# Minibinder edits against a Kineococcus anti-anti-sigma factor

The target is an anti-anti-sigma factor from Kineococcus.

Target sequence: MSTPSPEPSSPRSPDLREDRPDGLVTVERDGDRVLVHLSGEIDDELRLDLDEAAARVGTLLRSRPRAGGDAVHVEATGVSFMDSAGAAFLARLAVLARPARVSVAPSRTVAFLLDVTALADVLDVTGDVIEDVTGDVTDPDGRAGF

Starting binder: HKSREERRREFKRRMREMRERIGPKKFRKLRKFLRELRDKFFKKLKKVLKKMGVEDAEELVEEYRRYNFEDLLELLREFGIDAEEFYYFVFSN

Predicted complex (target, then binder):
């Protein structure tokens, strides 16, 4: 991907990876907690990466001192779409982190999914998605019931 | 305090808004996922109720099929079922 100055990398492509979903998951330590970054489309095409990420979270959690509060933070404000693969991943993180909790900073799409699946009851949703409460004509919840 | 009817109307509106946001293709995937999640939820719930000795588990599950997930989560709590583990098993299949 990078720099073939020519037009999009030569004519199209026999290369079938051109349609990567832009989904990305990364895991790193962030001070006292494990930081998981999600962006793009989090669906089954990312499943192997999600499995690897969950395993890495488990490893990092076992190697740190006992921490109260949220042991894992998921930064998901850049997620444009999420389905069952992403939901399963978040649920797995919640189990891995017990008895500590998992916080999630969601995009609008993720916040909707967490709410309608009730996963918001087993995660700490943070970062407050309701940046747009100007939706005065929106119904009372302005999507923010979330 | 909102009635179940009001919550259902709100859910339908939010689903329509989501369709506009992600487009019909992804929306169809989302609906399929939610339907499959509901099916797995009720299958697992029925098994749990039977193991607990609830004689009318099948009829109880049929009564609850029209509930949204928020109401269903409250039902789990009333039966003393750990919601985190329940959802993990539902997603893990």
């Amino acid at each position: 991907m990078s720099t073939p100055s020519p037009e999009p990398s030569s004519p199209r492509s026999p290369d079938l990876r051109e349609d990567r979903p832009d989904g990305l998951v990364t895991v790193e330590r962030d001070g006292d907690r494990v930081l998981v970054h999600l962006s793009g489309e989090i669906d089954d095409e990312l499943r192997l990466d999600l499995d690897e990420a969950a395993a890495r979270v488990g490893t990092l959690l076992r190697s740190r001192p006992r921490a109260g509060g949220d042991a894992v933070h998921v930064e998901a404000t850049g997620v444009s779409f999420m389905d069952s693969a992403g939901a399963a991943f978040l649920a797995r993180l919640a189990v891995l982190a017990r008895p500590a909790r998992v916080s999630v900073a969601p995009s609008r799409t993720v916040a909707f999914l967490l709410d309608v699946t009730a996963l918001a009851d087993v995660l700490d949703v943070t970062g407050d998605v309701i940046e747009d409460v100007t939706g005065d004509v929106t119904d009372p919840d302005g999507r923010a019931g979330f | 305090h909102k009635s179940r009817e009001e919550r259902r109307r709100e859910f339908k509106r939010r689903m329509r808004e989501m369709r506009e946001r992600i487009g019909p293709k992804k929306f169809r995937k989302l609906r399929k996922f939610l339907r499959e999640l509901r099916d797995k939820f009720f299958k697992k719930l029925k098994k749990v109720l039977k193991k607990m000795g609830v004689e009318d588990a099948e009829e109880l599950v049929e009564e609850y099929r029209r509930y949204n997930f928020e109401d269903l989560l409250e039902l789990l709590r009333e039966f003393g079922i750990d919601a985190e583990e329940f959802y993990y098993f539902v997603f893990s299949n």

All structures and outcomes here are computed predictions, not measurements, and real binding may differ.

## R8->K

Binder R8, in helix 1, has no stable contact with the target. Lysine here is predicted to be harmless, and the starting binder remains the parent sequence. K8 keeps the positive charge and likewise finds no partner, although the binder shifts and its Y87 reaches target L119.

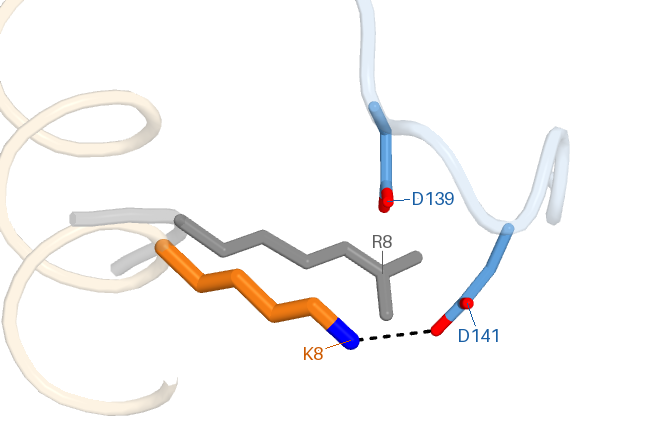
R8->K, with the old side chain in gray, the new one in orange, and target D139 and D141 in blue. Only one of the repeated predictions is pictured each time, with dashes for its possible hydrogen bonds; the text counts only contacts that most of the models share.

## M18->D

Binder M18, also in helix 1, lies against target T109 and F112. With aspartate, the modelled interaction gets weaker. D18 only grazes F112, and a new hydrogen bond from binder R21 to target T109 does not compensate. A short, charged side chain probably cannot cover the aromatic ring as methionine does.

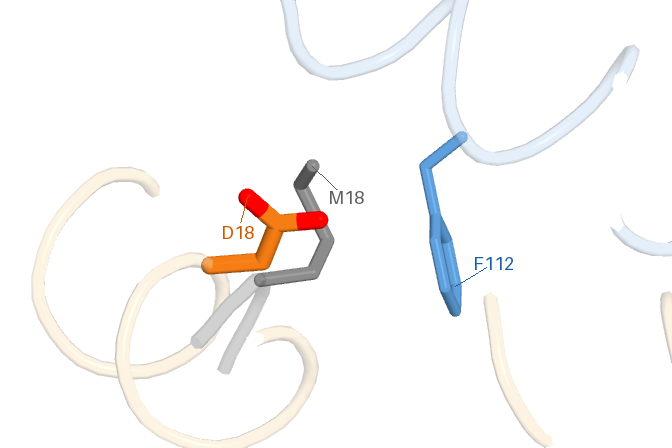
M18->D beside target F112.

## K29->Y

In helix 2, binder K29 rests on target F81 and forms a salt bridge with target D83. The mutant ranks level with the parent sequence. Y29 holds neither contact, and the binder resettles, bringing its M15 and L30 onto target V116. Either the lysine contacts matter little or the rearrangement offsets their loss.

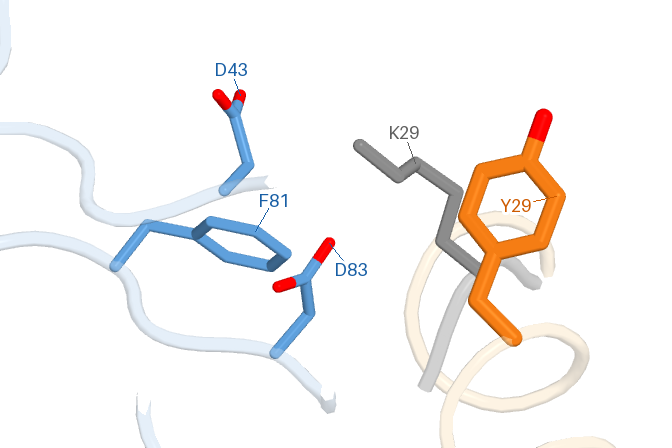
K29->Y with target D43, F81 and D83.

## L73->F

Binder L73, in helix 4, touches target A118 and D121. Computed binding holds steady with phenylalanine. F73 keeps only D121, while binder Y87 picks up target L119, so extra bulk seems to offer no net benefit here.

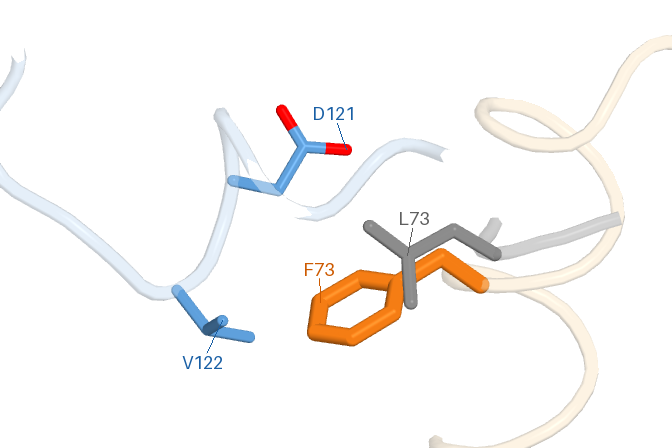
L73->F near target D121 and V122.

## Y87->N

Binder Y87, in helix 5, hydrogen bonds to the backbone of target T117 and lies against A118. The mutant comes out behind in the prediction. In a shifted pose, N87 bonds to the backbone of target A118 and touches A118 and V122. A backbone hydrogen bond alone therefore seems insufficient, and the reach or ring surface of tyrosine probably matters.

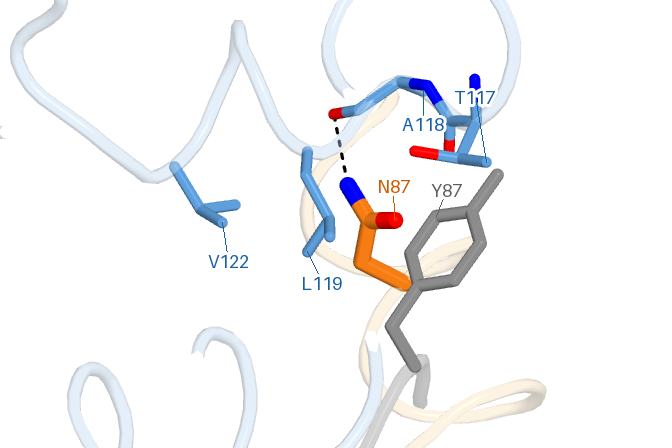
Y87->N among target T117, A118, L119 and V122.

## L34->G

Binder L34, in helix 2, only brushes target V116 and T117. Computed binding goes down with glycine. G34 makes glancing contact with target F146, and the binder moves, losing the packing of its R14 on target F112. Glycine may destabilize the helix or leave a cavity, which would explain a cost at such a light contact.

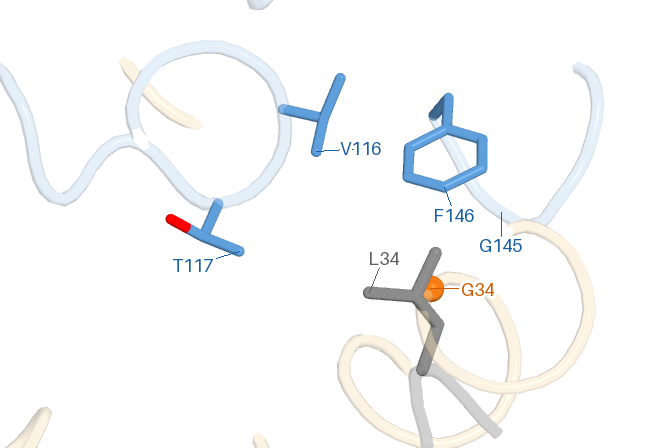
L34->G with target V116, T117, G145 and F146.

## R13->E

Binder R13, in helix 1, has no lasting partner on the target. Reversing its charge leaves the ranking about the same. The pose shifts, but E13 also stays unengaged, as expected of a position outside the interface.

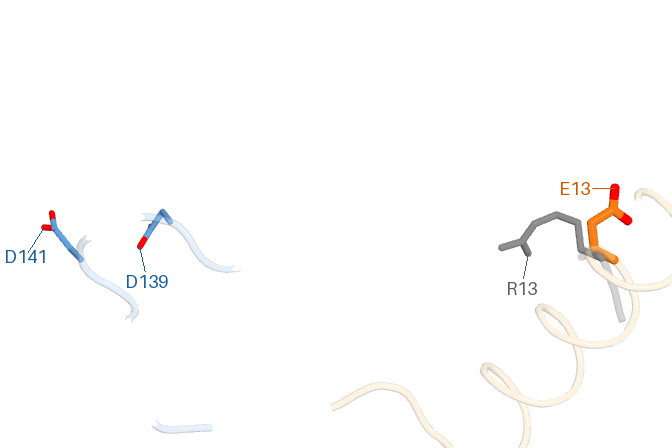
R13->E with target D139 and D141.

## D82->F

Binder D82 sits in a loop, just within reach of target R98. The edit is predicted to be neutral. F82 makes no consistent contact, while binder E84 settles against R98, and the ring apparently finds no surface to cover.

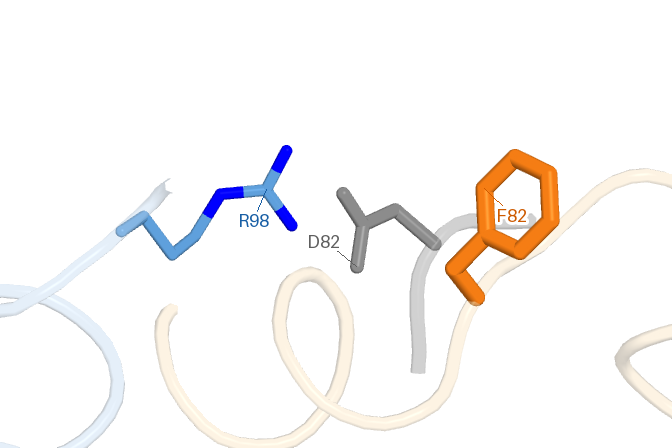
D82->F and target R98.

## L37->F

Binder L37, in helix 2, rests against target T117. With phenylalanine the modelled interaction gets much stronger, and this mutant becomes the parent sequence.

F37 still touches T117, but the binder sits differently. Its E84 gains target A94 and V95, its Y88 leaves target V95, and its F91 leaves target A91. Binder E70 also approaches the like charge of target D121. The larger nonpolar ring may fill the space by T117 better and reseat the helices, though the contacts alone do not explain so large a gain.

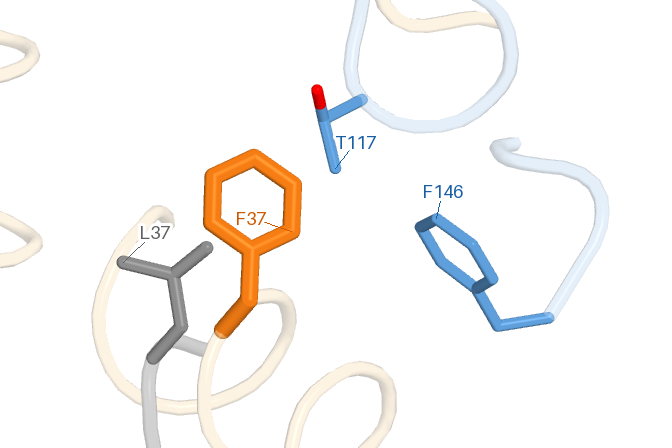
L37->F with target T117 and F146.

## F33->I

One helical turn away, binder F33 contacts target D83, S84 and L113. The isoleucine mutant ranks higher, so the parent sequence now carries L37->F + F33->I.

I33 lies against target F81 and D83. Elsewhere, binder L73 gains target V122, binder Y88 gains target A88, and binder F91 reaches target S84. A smaller side chain that is still hydrophobic plausibly lets helices 4 and 5 settle closer to the target.

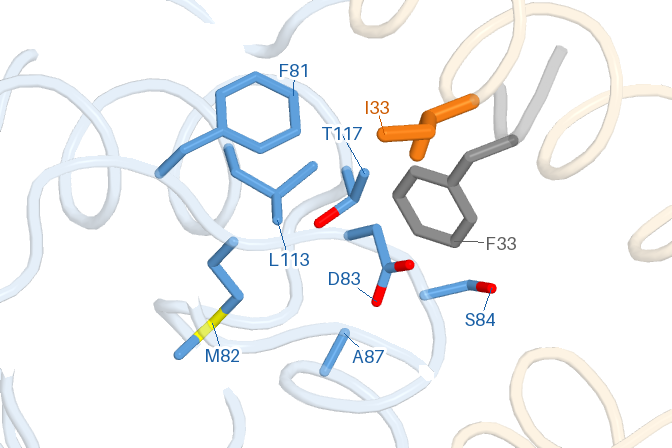
F33->I among target F81, D83, S84 and L113.

## Y88->H

Binder Y88, in helix 5, now lies along target A88, A91 and R92. Histidine makes little difference to computed binding and is not kept. H88 retains A91 and R92, suggesting that a smaller ring serves about as well against this target helix.

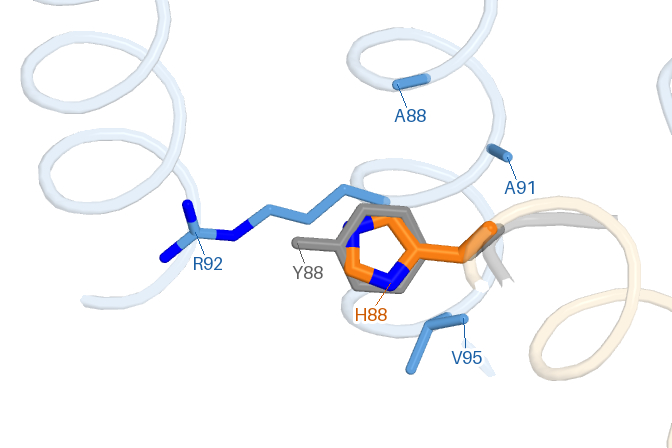
Y88->H with target A88, A91, R92 and V95.

## K29->A

In the current parent sequence, binder K29 touches target F81 without a salt bridge. Trimming it to alanine is predicted to be harmless. A29 still reaches F81, and together with the tyrosine result this suggests that the position needs neither charge nor length.

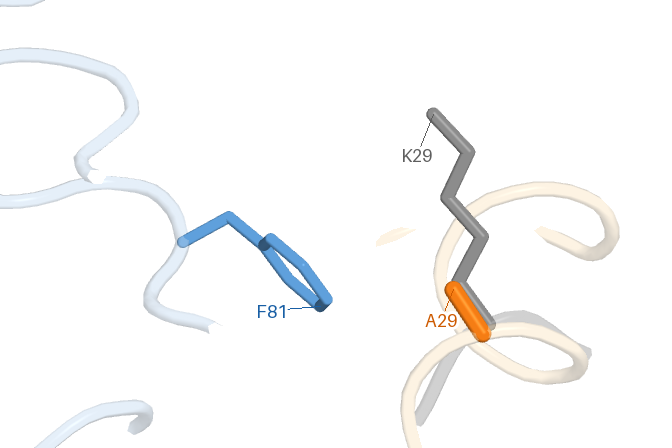
K29->A beside target F81.

## R4->F

Binder R4, early in helix 1, leans on P140 in a target loop. The mutant comes out even in the prediction. F4 has no settled contact, so the contact with P140 appears dispensable.

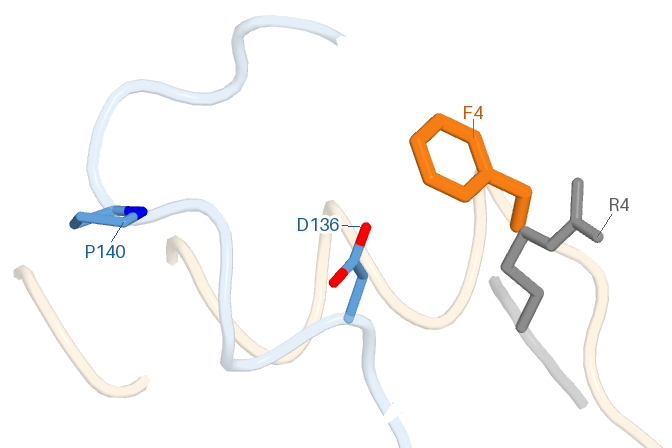
R4->F with target D136 and P140.

## F37->Y

Binder F37 sits against target T117, and this edit adds a hydroxyl to its ring. Computed binding goes down sharply. Y37 still touches T117, but binder L73 loses target V122. Since both leucine and phenylalanine are nonpolar, one possibility is that the hydroxyl is crowded or buried without a partner; the contacts do not settle this.

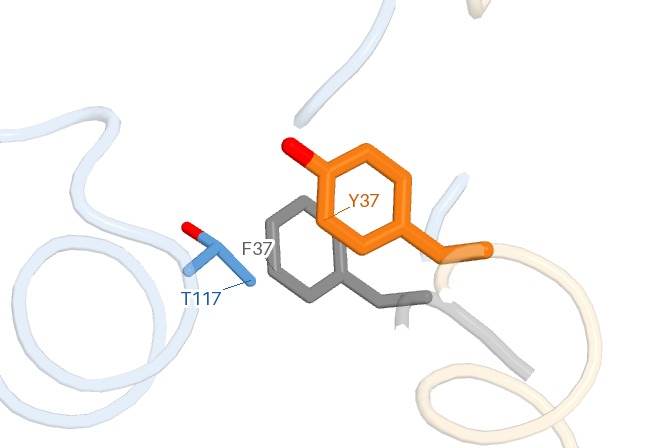
F37->Y beside target T117.

## E84->M

Binder E84, in helix 5, contacts target A94, V95, R98 and V122. Methionine is predicted to be very harmful. M84 keeps only A94 and R98, and binder L73 and Y87 both lose target V122. Glutamate has no salt bridge in this parent sequence, but its charge near target R98 may help position the helix.

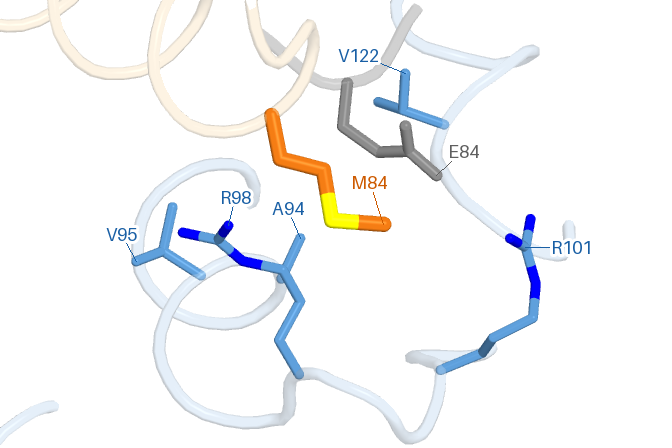
E84->M among target A94, V95, R98, R101 and V122.

## R8->K in the L37->F + F33->I background

Binder R8 now lies against target D141 and forms a salt bridge with it. The lysine mutant ranks alongside the parent sequence and is not carried forward. K8 loses the contact, which suggests that this bridge to a target loop contributes little.

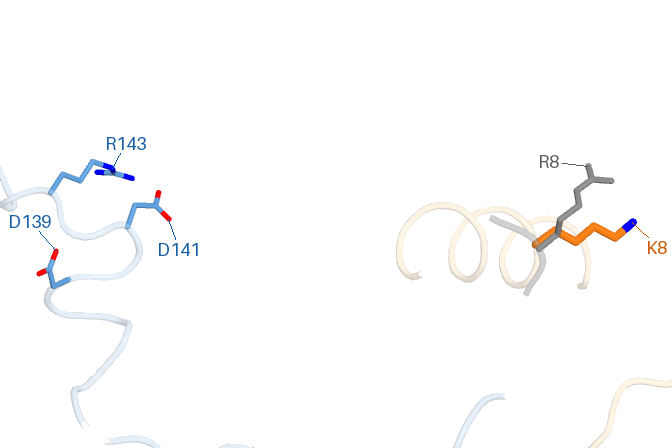
R8->K with target D139, D141 and R143.

## I33->K

Binder I33 rests on target F81 and D83. With lysine, the modelled interaction gets far weaker. K33 keeps D83 and forms a salt bridge with target D44, while binder K29 pairs with target D43. However, K33 leaves F81, and binder F11, L73 and Y88 lose target V116, V122 and A88, respectively. The new charge pairs probably cannot repay packing lost across the interface.

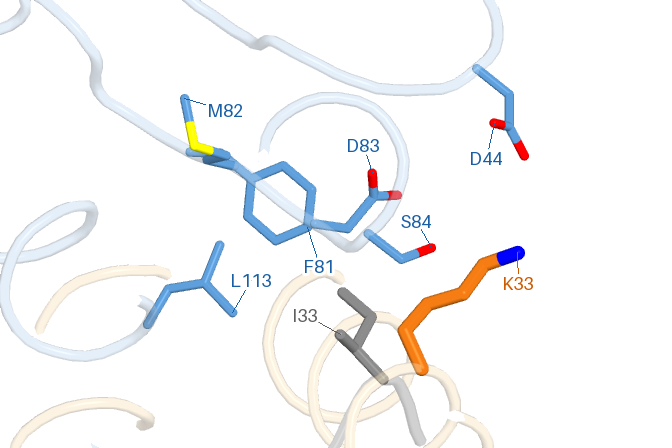
I33->K with target D44, F81, D83 and L113.

## L37->F + F33->I

The best design overall carries these two edits and comes out far ahead of the starting binder in the prediction.

Final binder: HKSREERRREFKRRMREMRERIGPKKFRKLRKILREFRDKFFKKLKKVLKKMGVEDAEELVEEYRRYNFEDLLELLREFGIDAEEFYYFVFSN

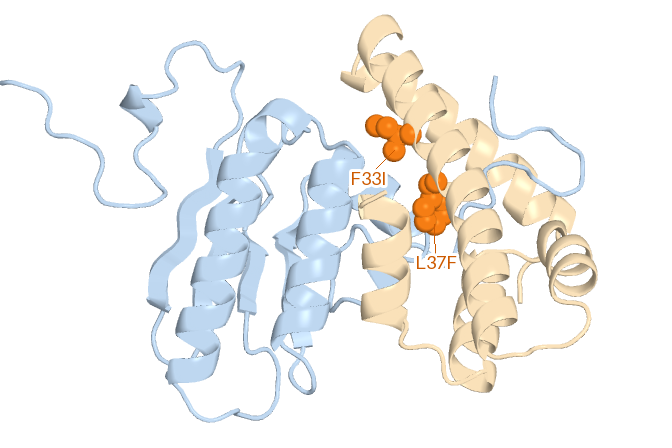
The whole final complex, with the target in pale blue, the binder in pale orange and the side chains from L37->F + F33->I as orange spheres.

## What this target wants from a binder

The predictions favor closely fitted nonpolar side chains on binder helix 2. Position 37, against target T117, does much better with phenylalanine than with leucine or tyrosine. Position 33, by target F81 and D83, prefers isoleucine to phenylalanine and especially to lysine.

They also favor keeping binder M18 for hydrophobic cover of target F112, binder L34 as a helix-supporting residue by target V116, binder Y87 as an aromatic that reaches the target T117 backbone, and binder E84 as an acid near target R98. Each of these preferences rests on a single substitution. Binder F11 and F91 add aromatic packing in the model but are untested.

Binder positions 4, 8, 13, 29, 73, 82 and 88 tolerate the edits tried, without gain. That tolerance may depend on the pose: binder D82 forms a salt bridge with target R98 in the final design that is absent when D82->F is tested.

The predictions argue against charge at binder positions 18 and 33, glycine at 34, a ring hydroxyl at 37, methionine at 84 and a short polar residue at 87. Overall, they favor preserving packing across the interface over trading it for new salt bridges.